How can a small protein hold on to a surface made largely of methionine, leucine, valine and glycine? Such a surface offers few side chains for hydrogen bonds, and its methionines are flexible. That was the problem posed by this site on a YciI family protein from Bacteroidota, where a helix lies beside strands and loops.

The target's sequence was: MKEFMLLIRTQGDHLAELSPEQQQQHLKKVMTYMGGLMQSGKLNSAQPLDMEGVIISGAAGKLKDGPFNETKEVIAGYFLVQANSLEEAIQIAKENPVFEDGTGARIEVRPIKVMEGING

The starting design, a 68-residue minibinder, was: SEITKEEFIKELRKIFYEYLKERFGDDIELEDEDGNVIYTKDPKIGERLKNIIEGPANFLASLYFKNQ

Co-folded model of the target and the binder:
Amino acid sequence: MKEFMLLIRTQGDHLAELSPEQQQQHLKKVMTYMGGLMQSGKLNSAQPLDMEGVIISGAAGKLKDGPFNETKEVIAGYFLVQANSLEEAIQIAKENPVFEDGTGARIEVRPIKVMEGING
Amino acid sequence: SEITKEEFIKELRKIFYEYLKERFGDDIELEDEDGNVIYTKDPKIGERLKNIIEGPANFLASLYFKNQ
């Protein structure tokens, strides 16, 4: 199996407009999603990310920090998953409950680069 | 009635541990005598299992306590 990063990109706080009941239902769906991946050996890690952050850019001697969004899109969290192919990783991403909220979410699916003697 | 964040995470660890115990058998443990979270006697495997359990538990806690 290969490792893939799933970056969960949302328009601000994607849960803020949901009722408490809808948030509870979302939590249950995420729990089921994670549990299924865990049982099948496909979940290596997941972490939530805070909304706050900065982007550091430029070159050595001219680095800048600035506001992190020109589009208000943020990375709300990530999943590290194992899958046998990019196609499988894409299917795992499509099953994420974040798409059921109507929030304009996007998931960026990136294979983790395999490097000799580092991630073997 | 009202569950604390620590109690919520502890219950999630237990649930996730049971999912993983079927795959890893007796090579994994959830807690030591002092209640410290441990996952295995092998540090390399233990670090990986800790990430599989703690990250998702923290993720769910962040969703649950957002309304608190």

All the structures and binding effects here were computed, and none was measured. Every variant was built on the best design so far and compared with it. The changes were always in the binder, and the residues they touched were the target's.

We began with Arg23Ser + Ile52Phe. Arg23, on the binder's first helix, grazed target Met38, Gln39 and Gly41, while Ile52, on the second, rested against Asn44. The pair was predicted to hurt binding badly. No reliable placement on the target emerged, so we could not tell whether the lost arginine or the added bulk was responsible.

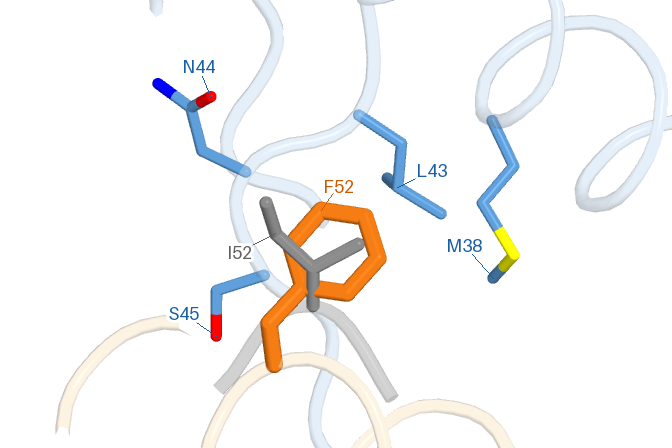
Ile52Phe, overlaid on the earlier pose near target Met38, Leu43, Asn44 and Ser45, with the old side chain gray, the new one orange and target residues blue. The close-ups each come from a single predicted structure, whose polar contacts are dashed; only those that persist from model to model count as bonds in the text.

Next came Tyr19Gln + Asn67Thr. Tyr19 lay across target Gly35, Met38 and Gln39, and Asn67, in the binder's tail, hydrogen-bonded to target Gln23. Predicted affinity sank below the starting design's, and the pose was uncertain. Glycine leaves a flat patch on a helix, which a ring may cover better than glutamine can.

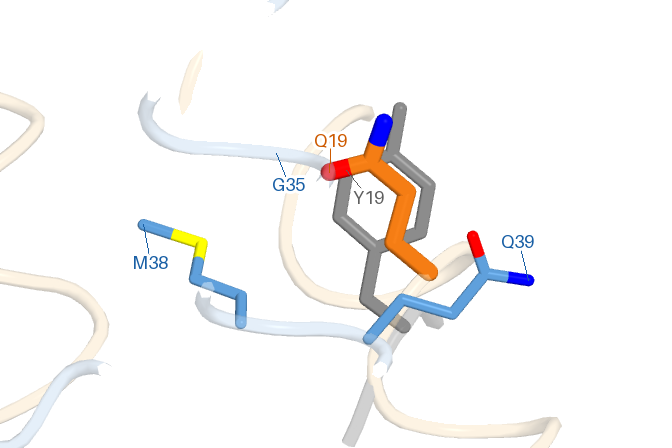
Tyr19Gln beside target Gly35, Met38 and Gln39.

Leu60Trp + Asn67Gln altered that tail position again, along with a second-helix leucine seated among target Leu27, Val30, Met31 and Met34. This binder underperformed the start in the prediction and found no dependable pose. Tryptophan may have been too large for the seat, although the longer amide could also have mattered.

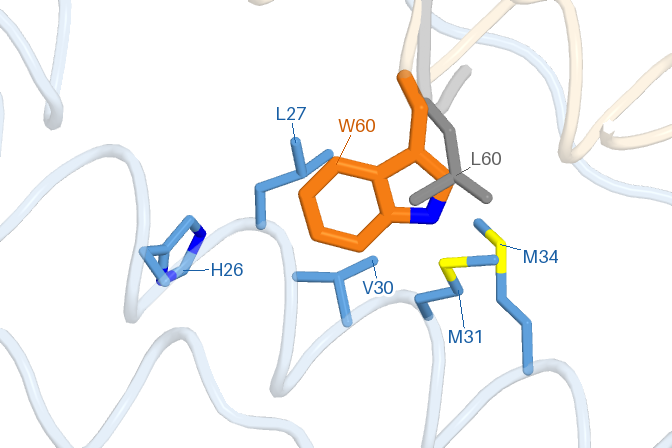
Leu60Trp, superimposed on the earlier pose by target His26, Leu27, Val30, Met31 and Met34.

Ile52Ser + Phe59Ile replaced the isoleucine against target Asn44 and a ring surrounded by Met34, Ala46, Gln47, Pro48, Gly77 and Phe79. Computed binding was neither helped nor hurt, so the start was retained. Ser52 hydrogen-bonded to the backbone of Asn44, and Ile59 kept the ring's neighbours except Gly77. New polar contacts, including one from binder Asn58 to target Gln47, may have offset the lost packing.

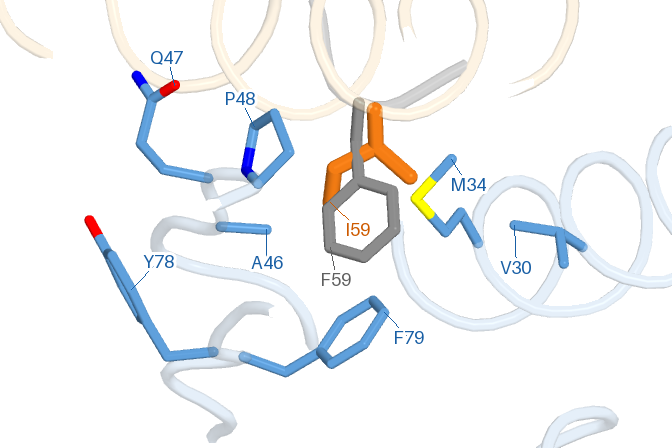
Phe59Ile among target Val30, Met34, Ala46, Gln47, Pro48 and Phe79.

Tyr19Asp + Phe59Tyr changed both the ring over target Gly35 and the ring in the pocket by Pro48. Affinity probably fell below that of the best design so far. There was no trustworthy pose to inspect, but a carboxylate would be a poor cover for glycine and methionine.

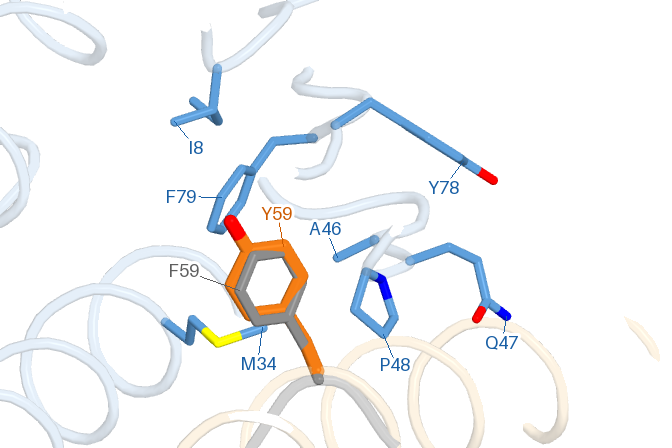
Phe59Tyr with target Ile8, Met34, Ala46, Gln47, Pro48 and Phe79.

Phe59Tyr + Ser62Ala paired the same pocket change with one at a serine touching target Pro48. The modelled binder performed like the start and was not adopted. Both new residues kept their predecessors' contacts. Tyrosine thus seemed tolerable in the pocket, which cast suspicion on Asp19 in the previous variant.

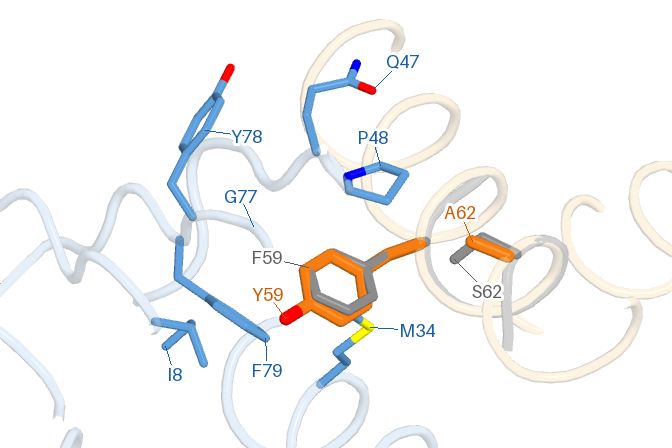
Phe59Tyr + Ser62Ala near target Ile8, Met34, Gln47, Pro48, Gly77 and Phe79.

Ile52Val + Leu60Ser shortened the side chains facing target Asn44 and the patch around Leu27 and Met31. The calculation had this hurting binding severely, with no credible pose. Since even serine had been tolerated at position 52, the likelier cause was Ser60, small and polar against a greasy surface.

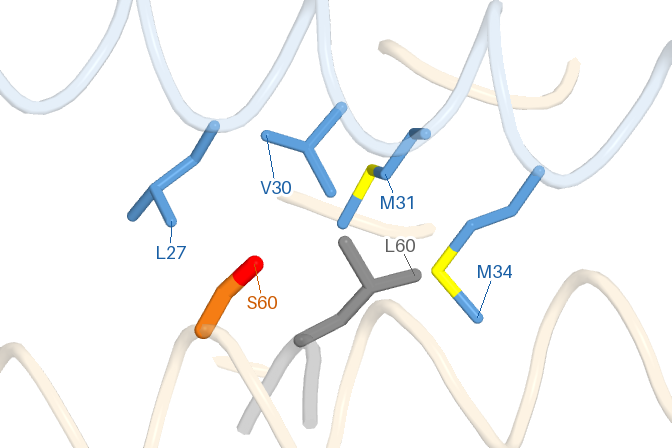
Leu60Ser facing target Leu27, Val30, Met31 and Met34.

Arg23Asn + Phe59Ile revisited the arginine skimming target Gln39 and the ring beside Pro48. Expected affinity dropped below the start's, and the binder's placement was unresolved. Ile59 had already appeared without a net cost, so Arg23 may have mattered more than its light contacts suggested.

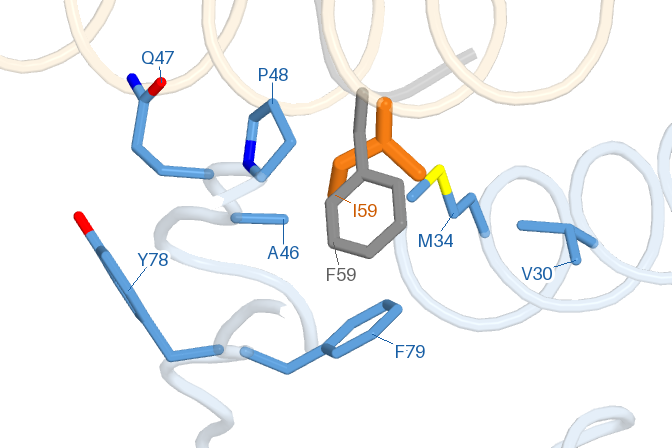
Phe59Ile, overlaid on the earlier pose among target Val30, Met34, Ala46, Gln47, Pro48 and Phe79.

Phe59Tyr + Tyr64Arg combined the pocket change with one at a second-helix tyrosine leaning on target Leu27. This binder was predicted to outperform the start, and both changes were carried forward. Tyr59 held the same pocket and Arg64 still met Leu27, presumably through its hydrocarbon stem, while binder Asn67 lost its hydrogen bond. These contacts did not explain the gain.

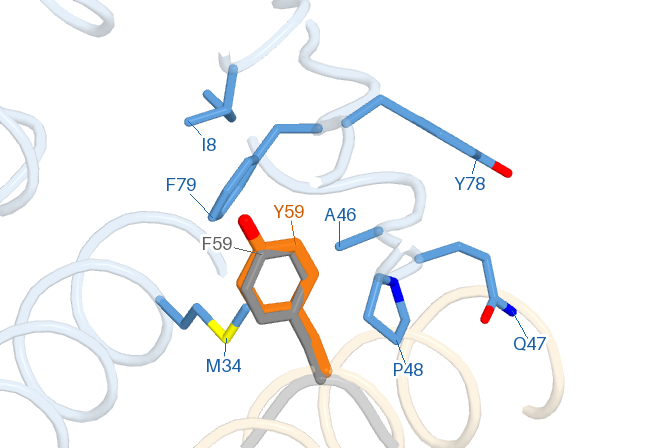
Phe59Tyr surrounded by target Ile8, Met34, Ala46, Gln47, Pro48 and Phe79.

On that new base came Glu22Lys + Pro56Ala. Glu22, on the first helix, had no lasting target contact, and Pro56, within the second, touched target Met34, Met38 and Leu43. The pair helped predicted binding greatly, and both were kept. Lys22 reached target Gln39, Ala56 retained only Met34, and binder Phe16 spread onto Met31 and Met34. Alanine restores the backbone NH that proline lacks, so it may have steadied the helix and left room for Phe16, though the lysine's share could not be separated.

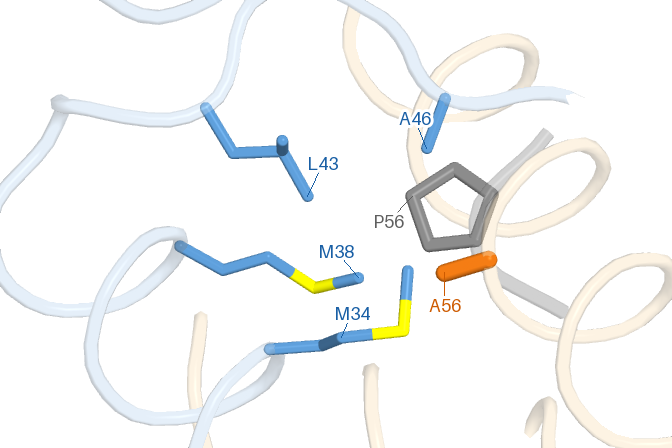
Pro56Ala next to target Met34, Met38, Leu43 and Ala46.

Gly25Pro + Lys66Arg changed a loop glycine with no regular target contact and a tail lysine lying against target Asp13. Affinity probably slipped below that of the best design so far. Yet Arg66 formed a salt bridge with Asp13, touched Leu15 and hydrogen-bonded to target Gln23. Pro25 stayed clear of the target, but its rigidity may have disturbed the first helix, where Ile15 and Phe16 lost contacts.

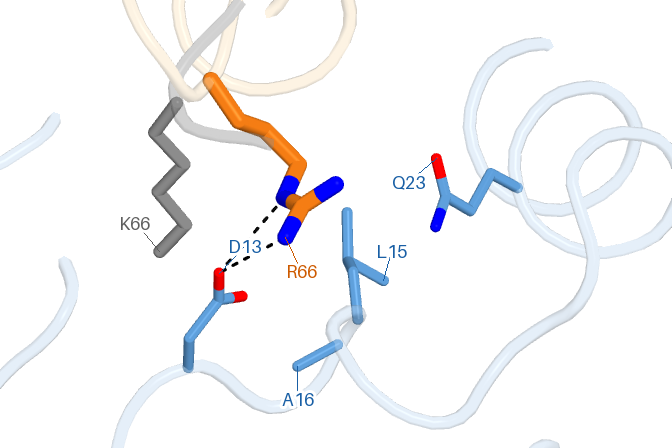
Lys66Arg near target Asp13, Leu15, Ala16 and Gln23.

Tyr19Trp + Lys66Arg again replaced the lysine by target Asp13, together with the tyrosine that now touched only Gly35. In the model, the binder underperformed the best design so far. Arg66 made its salt bridge and Trp19 covered Met31, Gly35, Met38 and Gln39, but binder Phe16 lost Met31, Met34 and Gly35. The larger ring apparently gained its ground at a neighbour's expense.

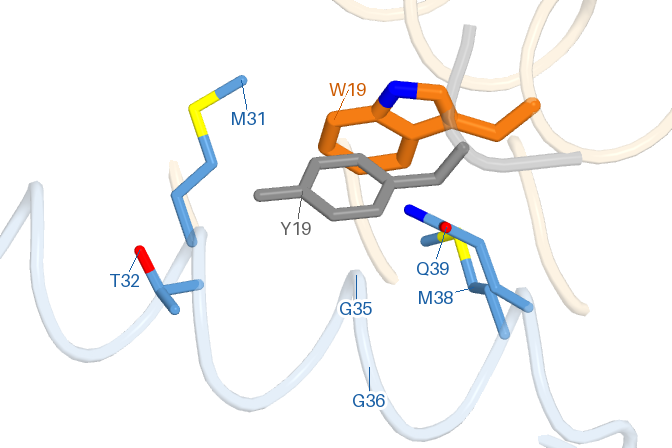
Tyr19Trp along target Met31, Thr32, Gly35, Gly36, Met38 and Gln39.

Arg23Gln + Tyr59Leu replaced the arginine against target Gln39 and Gly41 and the ring in the Pro48 pocket. This was computed to hurt binding. The binder took up a different pose, with Gln23 on target Thr32 and Leu59 on target Leu15. Giving up both sets of contacts may have left too little to fix its orientation.

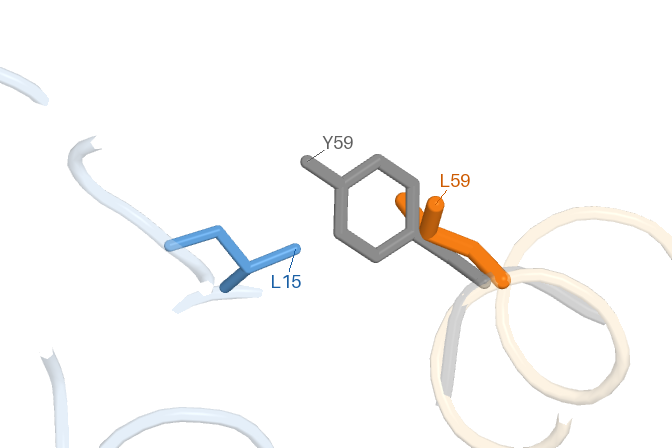
Tyr59Leu near target Leu15, with the old binder superimposed on the new pose.

Phe24Tyr + Lys66Arg joined a first-helix position that made no persistent target contact to the lysine at target Asp13. Predicted affinity rose above that of the best design so far, and both changes went forward. Arg66 engaged Asp13, Leu15 and target Gln23, as its long, hydrogen-bond-rich side chain allows. Tyr24 remained off the interface, but next to it binder Arg23 gained a hydrogen bond to the backbone of target Ser40. Arg66 had also appeared in weaker variants, so its effect seemed to depend on its company.

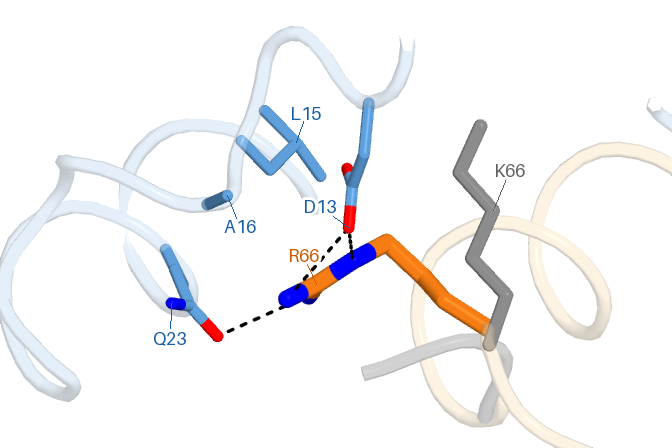
Lys66Arg beside target Asp13, Leu15, Ala16 and Gln23.

Phe16Ile + Lys22Leu changed the first-helix ring spanning target Met31, Met34, Gly35 and Met38, and the lysine on Gln39. The binder was expected to underperform the new best design. Leu22 still touched Gln39, but Ile16 reached only Met38. A branched side chain probably could not match the broad face that a ring offers to methionines.

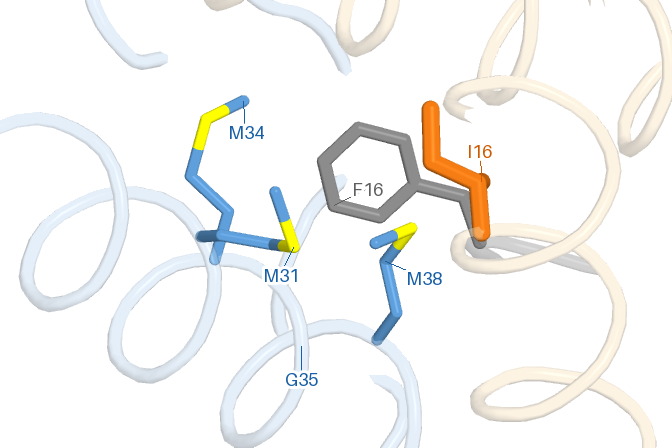
Phe16Ile against target Met31, Met34, Gly35 and Met38.

Phe16Leu + Lys22Phe altered the same residues, on the methionines and on Gln39. This too hurt computed binding. Phe22 kept Gln39, while Leu16 met only Met38. The repeated retreat suggested that the ring mattered, although both variants also removed the lysine's charge.

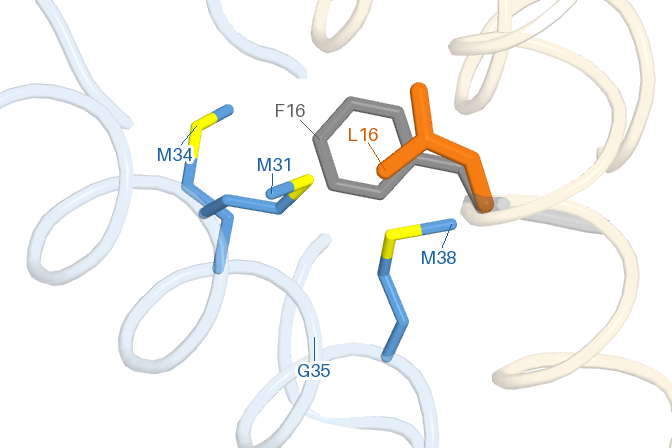
Phe16Leu against target Met31, Met34, Gly35 and Met38.

Ile53Arg + Asn58Asp changed second-helix residues that merely brushed target Met38 and Pro48, respectively. Affinity probably sank below that of the best design so far. Arg53 found no stable partner, Asp58 settled against Pro48, and binder Arg23 lost its bond to target Ser40. Neither new charge gained a salt bridge to the target, which may have left the cost of shedding water unpaid.

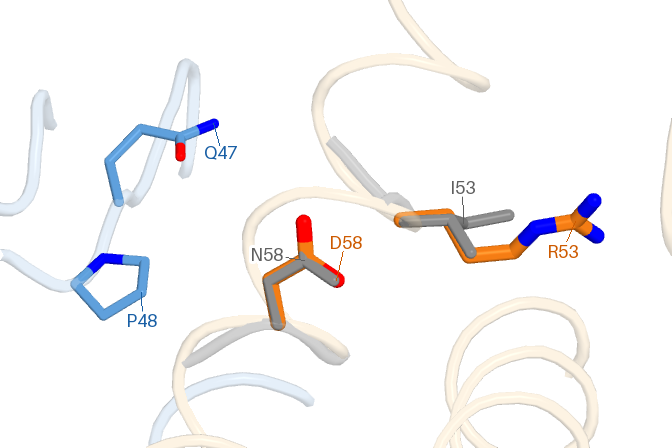
Ile53Arg + Asn58Asp with target Gln47 and Pro48.

Arg23Asp + Arg66Met replaced the arginine bonded to target Ser40 and the one bonded to Asp13 and Gln23. The modelled binder fell far short of the best design so far. Asp23 made no sustained contact, and Met66 kept only target Leu15. Methionine could mimic arginine's stem but not its charged tip, and losing polar links at both ends of the site probably accounted for the drop.

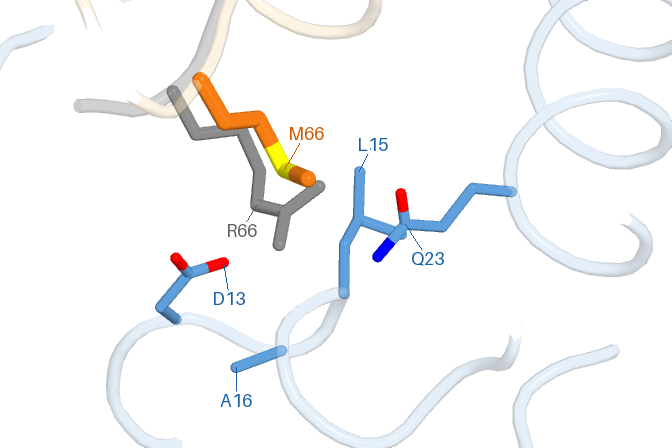
Arg66Met near target Asp13, Leu15, Ala16 and Gln23.

Phe16Ile + Leu60Tyr changed the ring on the methionines and the leucine against target Leu27, Val30 and Met31. Predicted binding suffered heavily, and no convincing pose remained. Ile16 had previously allowed a pose, so Tyr60 probably added to the damage, as another poor fit for the leucine's seat.

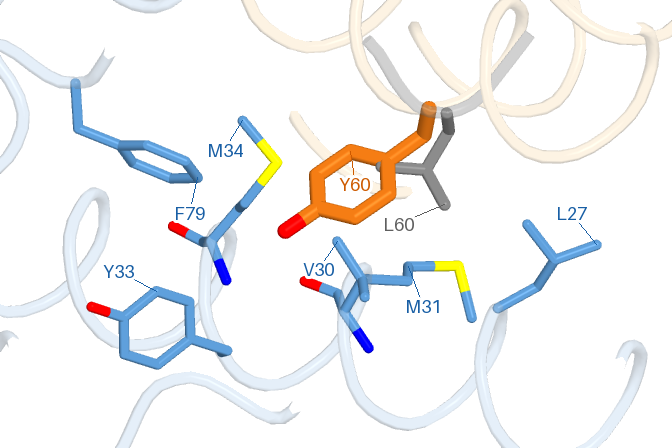
Leu60Tyr, overlaid on the earlier pose by target Leu27, Val30, Met31, Tyr33, Met34 and Phe79.

The best design overall therefore carried Glu22Lys + Phe24Tyr + Pro56Ala + Phe59Tyr + Tyr64Arg + Lys66Arg. It was predicted to bind far better than the start, with a confidently modelled interface.

Its sequence was: SEITKEEFIKELRKIFYEYLKKRYGDDIELEDEDGNVIYTKDPKIGERLKNIIEGAANYLASLRFRNQ

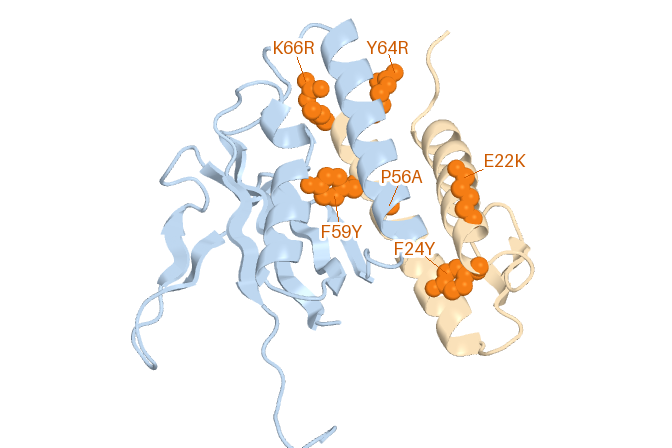
The final complex, with the target pale blue, the binder pale orange and the side chains that differ from the start as orange spheres.

So what did this target want? Changes always came in pairs, so the lessons for single positions remain inferences. The predictions favored a fitted hydrophobic centre: binder Phe16 across the target's methionines, Tyr19 over Gly35, and Leu60 against Leu27, Val30 and Met31, with Leu63 alongside. Position 59 suited phenylalanine or tyrosine in the Pro48 pocket, though isoleucine was tolerated once, and the largest gain came with a small, helix-friendly alanine at 56.

Around that centre, they favored long, positively charged side chains on the binder: Lys22 at target Gln39, Arg23 at the Ser40 backbone, Arg64 along Leu27, and Arg66 at Asp13 and Gln23. They argued against aliphatic replacements at 16, polar or oversized ones at 19, serine or large rings at 60, shorter side chains at 23, and new charges without partners. Extra contacts at one position were no guarantee of better predicted binding when neighbouring residues lost theirs.